# Fitting a minibinder to a MaoC family dehydratase domain

A phenylalanine on one of the target's helices sits among several hydrophobic side chains of the starting binder. The target is a MaoC family dehydratase N-terminal domain-containing protein from Bdellovibrionota, and the binder has 72 residues. All structures and binding effects here are computed, and would need testing at the bench.

Target sequence: MSPPMDGLKSQIGRLSSERKVTLSGTEMRDFATCVKATVGATSHSPISSVAIPTVFTIFRQGEFELMDALGIQLKQVLHAEQEYELKAPLSPSEEIRFVTRLASVVEKKSKTANMAFMAFETDFVRVADEVTVATARSTMVYRELLG

Starting binder: GAEELERRLLEVARAHGNEEGEEQAFNIVADVEAVVEGRAGVPVPADPAERDEVFEALQELAVRLFERALSQ

Structure prediction before any mutation:
């Protein structure tokens, strides 16, 4: 039995474990090609300005860890929204650590279901200099059927 | 579009017998949509036809990377 929606609100602020990944230059270049970014488009690192979701999709493991800890399986939720903000250029071979938090829970009711909109926020930090290079926000809708 | 990408990713996951992969298909589609819709911090073309080209290229990349990941 999934936890009640009131139990979800008590978990706001809960953190995942810390994870690390090393950025792949090949994946970053392939992504840049897909989005029609030109090499040299930025003055600092043309590849790094476009390394988003192929690089960061795999880094949603903190969200999955938190949902698992809450007793929520991915098949019980709808992924409503995904947003990323790049804050600094990314380069191949950089080690990035990241931690996810359950940032908010907003309840909405309908005649057939109670819904909880959960927002998970992730900070991506470059290990070498402790600079936050990106943030992500995922909105998941957990649905509890009435009847 | 997104429906075709989802179908392709589910097909890959099922071919590998990977139940967790089936759940990831929806997350990958959401990430591709975020990029094409300008929510990923990456400049996207204003022209809808060029955005379609970006989506198609990302779809091929996503399927390829997903297949590689599940083959390990």
């Amino acid at each position: 039995m999934s936890p009640p929606m009131d139990g979800l609100k008590s978990q706001i602020g809960r953190l995942s474990s810390e994870r690390k990944v090393t950025l792949s230059g090949t994946e970053m270049r392939d992504f840049a090609t897909c989005v029609k970014a030109t090499v040299g488009a930025t003055s600092h690192s043309p590849i790094s300005s476009v390394a988003i979701p192929t690089v960061f999709t795999i880094f949603r493991q903190g969200e999955f860890e938190l949902m698992d800890a809450l007793g929520i399986q991915l098949k019980q939720v709808l992924h409503a929204e995904q947003e990323y903000e790049l804050k600094a250029p990314l380069s191949p071979s950089e080690e990035i650590r990241f931690v996810t938090r359950l940032a908010s829970v907003v309840e909405k009711k309908s005649k057939t279901a109670n819904m909880a909109f959960m927002a998970f926020e992730t900070d991506f930090v470059r290990v070498a200099d402790e600079v936050t290079v990106a943030t992500a926000r995922s909105t998941m809708v957990y649905r509890e059927l009435l009847g | 579009g997104a429906e075709e990408l989802e179908r392709r990713l589910l097909e890959v996951a099922r071919a590998h017998g990977n139940e967790e992969g089936e759940e990831q298909a929806f997350n990958i589609v959401a990430d591709v949509e975020a990029v094409v819709e300008g929510r990923a911090g990456v400049p996207v073309p204003a022209d809808p036809a060029e955005r379609d080209e970006v989506f198609e290229a990302l779809q091929e990349l996503a399927v390829r990377l997903f297949e590689r990941a599940l083959s390990q």

That phenylalanine is F31, and with the target's C34 and V35 it forms a nonpolar patch beneath binder helix 3. Binder helix 2 runs past the target's R60, F64, L74 and H79, while the loop between these helices meets the target strand carrying Q82 to Y84. Each mutant is made from the working design, the best so far, and compared with it.

## 1. L58A

On a first look, L58A is predicted to hurt binding. The leucine, on binder helix 3, covers the target's F31, C34 and V35, whereas alanine only grazes C34. A salt bridge appears between binder R68 and target E27, but apparently cannot make up for the lost hydrophobic contact.

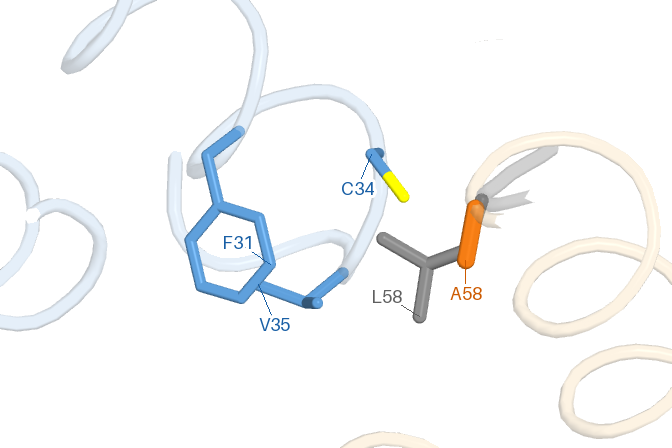
L58A beside target F31, C34 and V35, with the old side chain in gray, the new one in orange and target residues in blue. In every panel, a dashed line is a polar contact in that particular model; only those that persist from model to model count as bonds in the text.

## 2. G41Y

With G41Y in place, the binder is predicted to underperform the working design. The loop glycine just brushes target Y84 and L86, while tyrosine lies against Y84 and E85, and binder R68 again pairs with target E27. These gains do not explain the result. Perhaps the loop needs a backbone conformation that comes easily only to glycine.

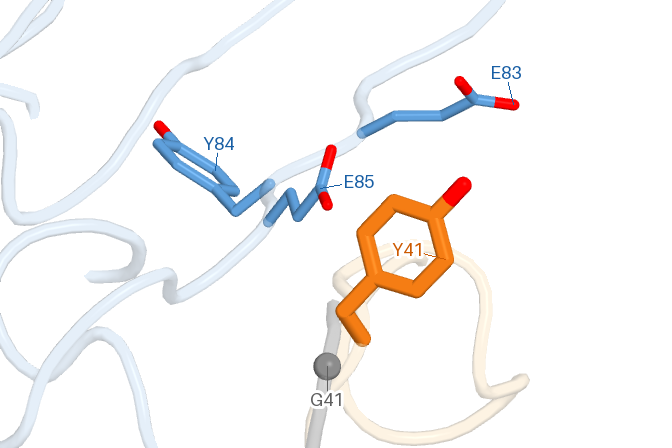
G41Y with target E83, Y84 and E85.

## 3. D31Q/V42W

With D31Q/V42W, the predicted binding ranks below the working design. Binder D31, on helix 2, forms a salt bridge with target R60 and a hydrogen bond to Y84; neutral glutamine merely rests against R60. In the loop, tryptophan keeps the valine's contacts with target F31 and V35 but trades I52 for S48 and A51. Binder N27 also loses its side-chain hold on R60, and binder A34 leaves target Q82. The weakened polar network is a plausible cause, though the added bulk could matter too.

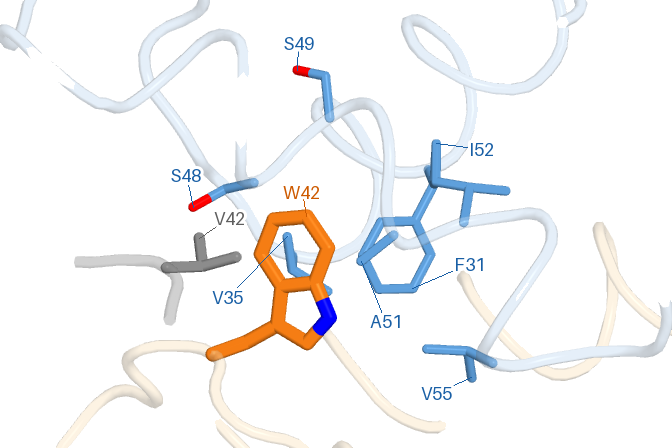
V42W among target F31, V35, S48, A51 and I52.

## 4. E23D/A57V

E23D/A57V appears to hurt predicted binding badly. In the working design, E23 on helix 2 leans on target L74, and A57 on helix 3 sits against target C34. The mutant cannot be placed reliably, so its contacts are unknown. Aspartate may be too short and polar for L74, or the branched valine may crowd C34.

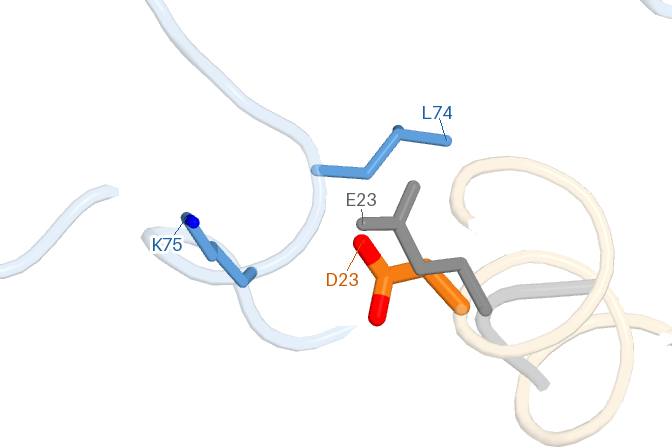
E23D near target L74 and K75.

## 5. L61R/L65F

Carrying L61R/L65F, the binder roughly matches the working design in predicted binding, and neither swap is kept. Both are on helix 3. Arginine preserves the leucine's contacts with target D30, F31 and C34, adds T54, and forms a salt bridge with D30. Its long aliphatic stem can plausibly stand in for leucine. At 65, phenylalanine exchanges glancing contacts with target E27 and T54 for packing against I58, without a net gain for the pair.

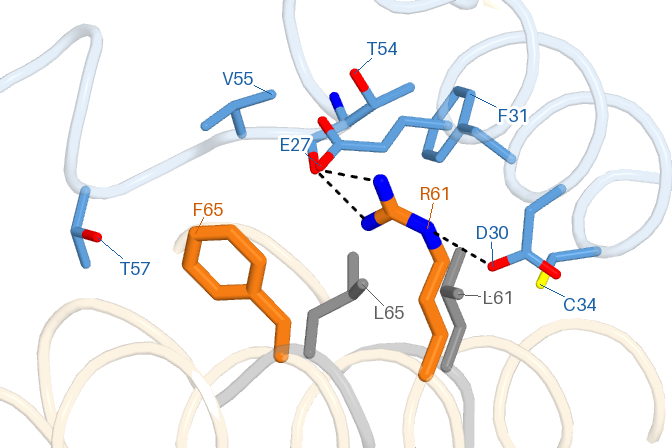
L61R/L65F with target E27, D30, F31, C34 and T54.

## 6. L61V

With L61V, the binder is expected to rank far below the working design. The leucine spans target D30, F31 and C34, and with valine no dependable binding pose emerges. Since arginine is tolerated here alongside L65F, reach seems to matter more than hydrophobicity alone. Valine is shorter, and its branching next to the backbone also suits a helix poorly.

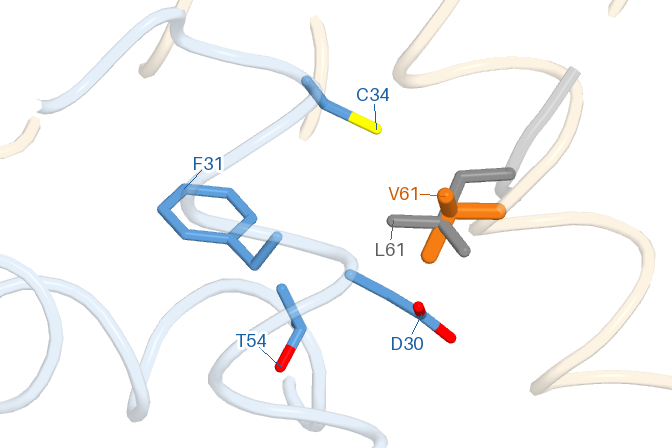
L61V facing target D30, F31, C34 and T54.

## 7. A40L/L58K

The prediction for A40L/L58K is a large loss of binding. Binder A40 in the loop normally nestles against target Y84, and L58 covers the F31 patch; the mutant's position on the target is uncertain. Burying a lysine charge on that nonpolar surface would be costly, consistent with the leucine's importance in mutant 1, but the larger residue at 40 could also contribute.

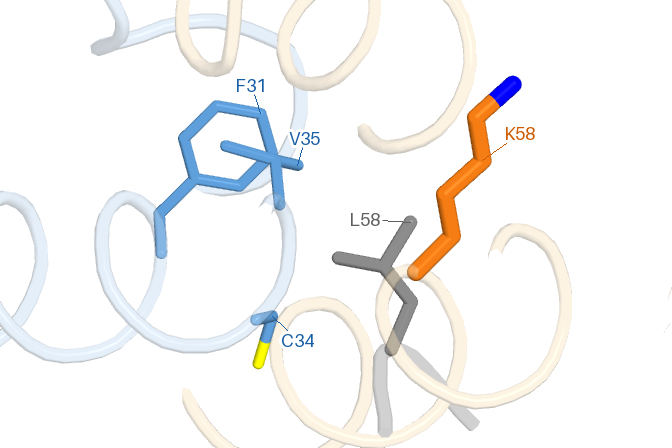
L58K, with the mutant laid onto the earlier design's pose, beside target F31, C34 and V35.

## 8. E23S/L65E

With E23S/L65E in place, the binder is predicted to outperform the working design, and takes over that role. Serine on helix 2 still contacts target L74, without bringing a charge to it. Glutamate on helix 3 meets target F56, which the leucine did not, but lies close to the like charges of E27 and D30. Binder D31 picks up target T54, and binder L61 and A62 pick up V55. Closer seating may outweigh the repulsion, though neither swap can be credited alone.

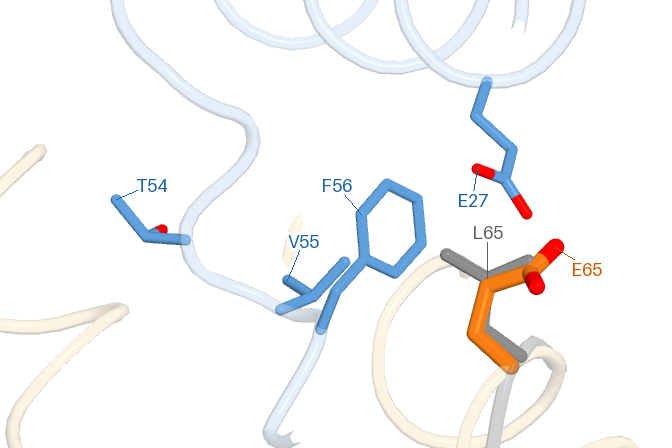
L65E with target E27, T54, V55 and F56.

## 9. R39I

With R39I, predicted binding falls below the working design. In the binder's loop, R39 forms a salt bridge with target E81, hydrogen-bonds to the Q82 backbone, lies along E83, and pairs backbone to backbone with Y84. Isoleucine only skims this strand. Binder D31 also loses target T54 and Y84, while binder P45 gains K36. The arginine appears to secure both the loop and the nearby part of helix 2.

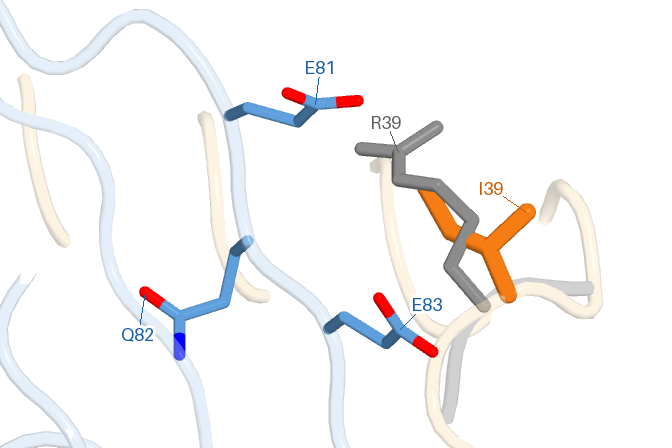
R39I against target E81, Q82 and E83.

## 10. S23A/R39F

S23A/R39F seems to weaken binding in the model. Alanine keeps the serine's contact with target L74. Phenylalanine retains the backbone hydrogen bond to target Y84 but none of the arginine's side-chain interactions. Binder N27 loses a hydrogen bond to target H79, D31 loses packing against Y84, and target V55 contacts binder V32 instead of A62. Given mutant 9, the missing arginine is the likelier cause.

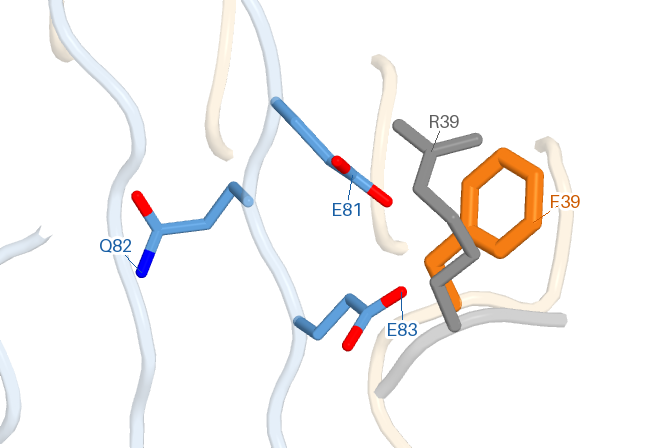
R39F against target E81, Q82 and E83.

## 11. E20R/N27S

Once E20R/N27S is in place, the binder beats the working design in predicted binding, and both helix 2 swaps are carried forward. E20 has no lasting target contact, whereas arginine forms a salt bridge with target D68 and touches L74. Serine keeps the asparagine's side-chain hydrogen bonds to target R60 and H79, but gives up the backbone bond to R60 and packing against F64 and H79. Binder Q24 gains target T57. The new charge pair is an attractive explanation, although the smaller serine may also help the helix settle.

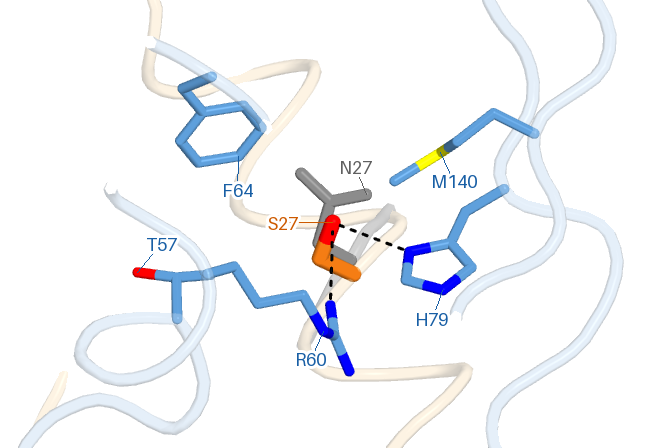
N27S among target T57, R60, F64, H79 and M140.

## 12. R64K

With R64K, the binder is expected to rank alongside the working design, which stays unchanged. The arginine on helix 3 forms a salt bridge with target D30, which lysine scarcely reaches, and binder Q24 loses target T57. That bridge seems to contribute little, as is common for ion pairs exposed to water.

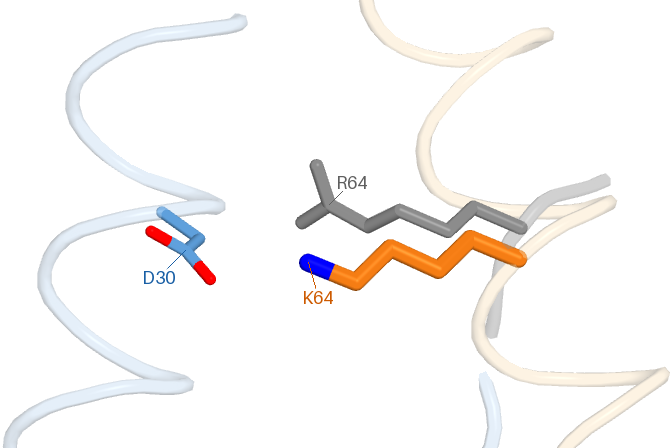
R64K near target D30.

## 13. L58F

L58F looks detrimental to predicted binding. Phenylalanine keeps the contact with target F31 and reaches F56, but abandons C34 and V35. Binder F26 gains target L78, without rescuing the result. Both a smaller and a larger nonpolar residue fall short at 58, which suggests that the patch selects for leucine's shape.

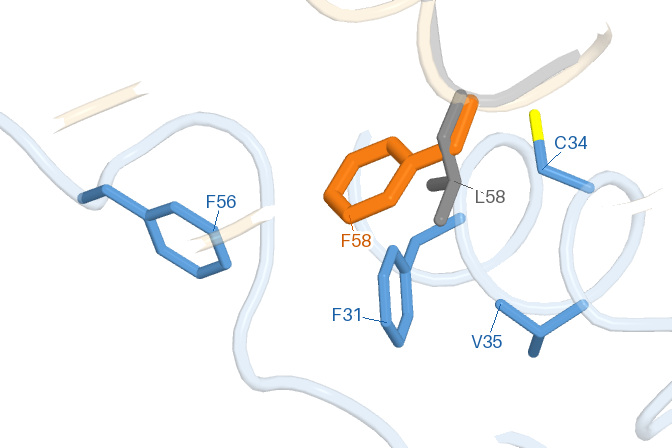
L58F with target F31, C34, V35 and F56.

## 14. R64N

With R64N in place, the binder is predicted to be about level with the working design, and the swap is not adopted. The short, neutral asparagine loses the salt bridge to target D30 and makes no persistent contact in its place. Together with the lysine mutant, this argues that the bridge is dispensable.

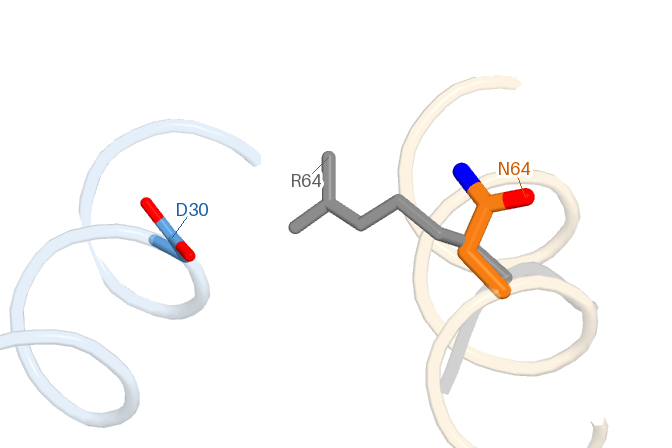
R64N near target D30.

## 15. R39L/E50D

With R39L/E50D, the binder's computed standing is below the working design. Leucine keeps only the backbone hydrogen bond to target Y84, losing the arginine's grip on E81, Q82 and E83. At 50 on helix 3, either acid makes only marginal contact with target K36. The binder also shifts on the target, and its Q24 leaves T57. As in the other mutants at 39, a nonpolar side chain seems a poor partner for this polar strand.

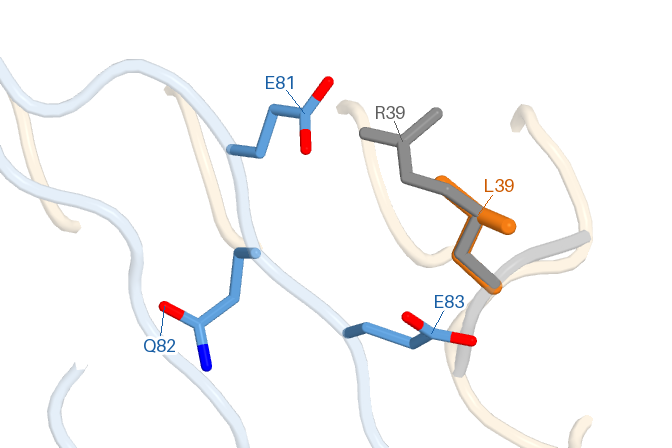
R39L against target E81, Q82 and E83.

## 16. S23L

S23L appears to help predicted binding, and joins the working design. By this stage the serine on helix 2 only brushes target L74 and K75. Leucine reaches into the hydrophobic cluster of F64, L74 and V77, and binder F26 gains target L78. Made on its own, this swap suggests that the cluster has room for a substantial nonpolar side chain.

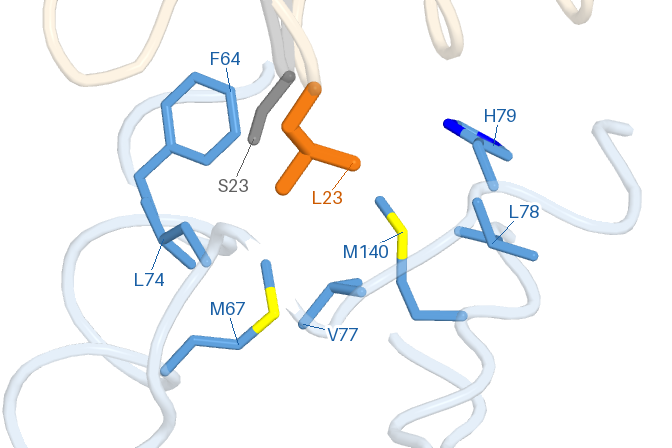
S23L among target F64, M67, L74, V77 and L78.

## 17. Q24M/F26H

With Q24M/F26H in place, predicted binding is about equal to that of the working design, so neither helix 2 swap is retained. Methionine keeps the glutamine's contact with target F64 but loses T57, and histidine lies against target L78 as phenylalanine does. Both positions may tolerate some variety, although opposing effects could be cancelling.

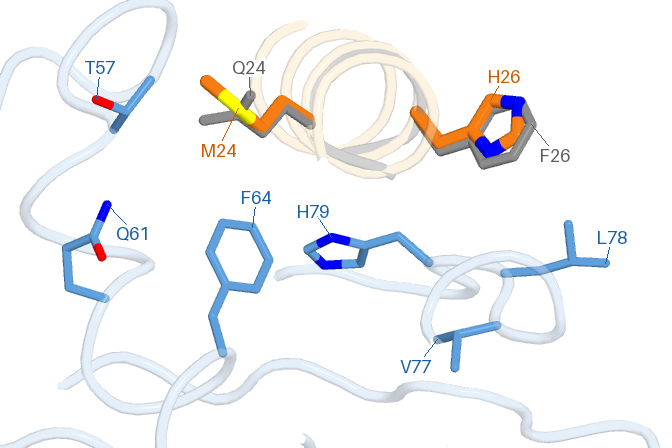
Q24M/F26H with target T57, F64, V77 and L78.

## The final design

The best design overall is mutant 16, which differs from the start by E20R/E23L/N27S/L65E. Its predicted binding is far better than the starting binder's, and its interface is modelled with confidence.

Final binder: GAEELERRLLEVARAHGNERGELQAFSIVADVEAVVEGRAGVPVPADPAERDEVFEALQELAVREFERALSQ

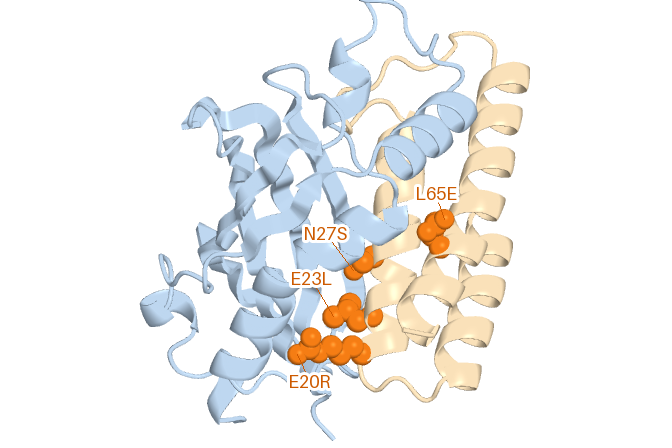
The whole final complex, with the target in pale blue, the binder in pale orange and side chains that differ from the start as orange spheres.

## What this target wants from a binder

The predictions favor well-fitted hydrophobic contact in two places. Over the target's F31, C34 and V35, they favor leucine at binder 58 and a side chain with at least leucine's reach at 61. Against the target's F64, L74 and V77, they favor leucine at binder 23.

Polar contacts complete the interface. The clearest preference is for arginine at binder 39, along the target's Q82 to Y84 strand. The favored design also places binder D31 against target R60 and Y84, R20 against D68, and S27 against R60 and H79, although these positions were only changed in pairs. Binder 64 is permissive, and E65 is accommodated despite nearby target acids.

The predictions argue against alanine or phenylalanine at binder 58, valine at 61, nonpolar replacements at 39 and tyrosine in place of G41. Lysine at 58 and extra bulk at 40, 42 or 57 also call for caution, though that evidence comes only from double mutants.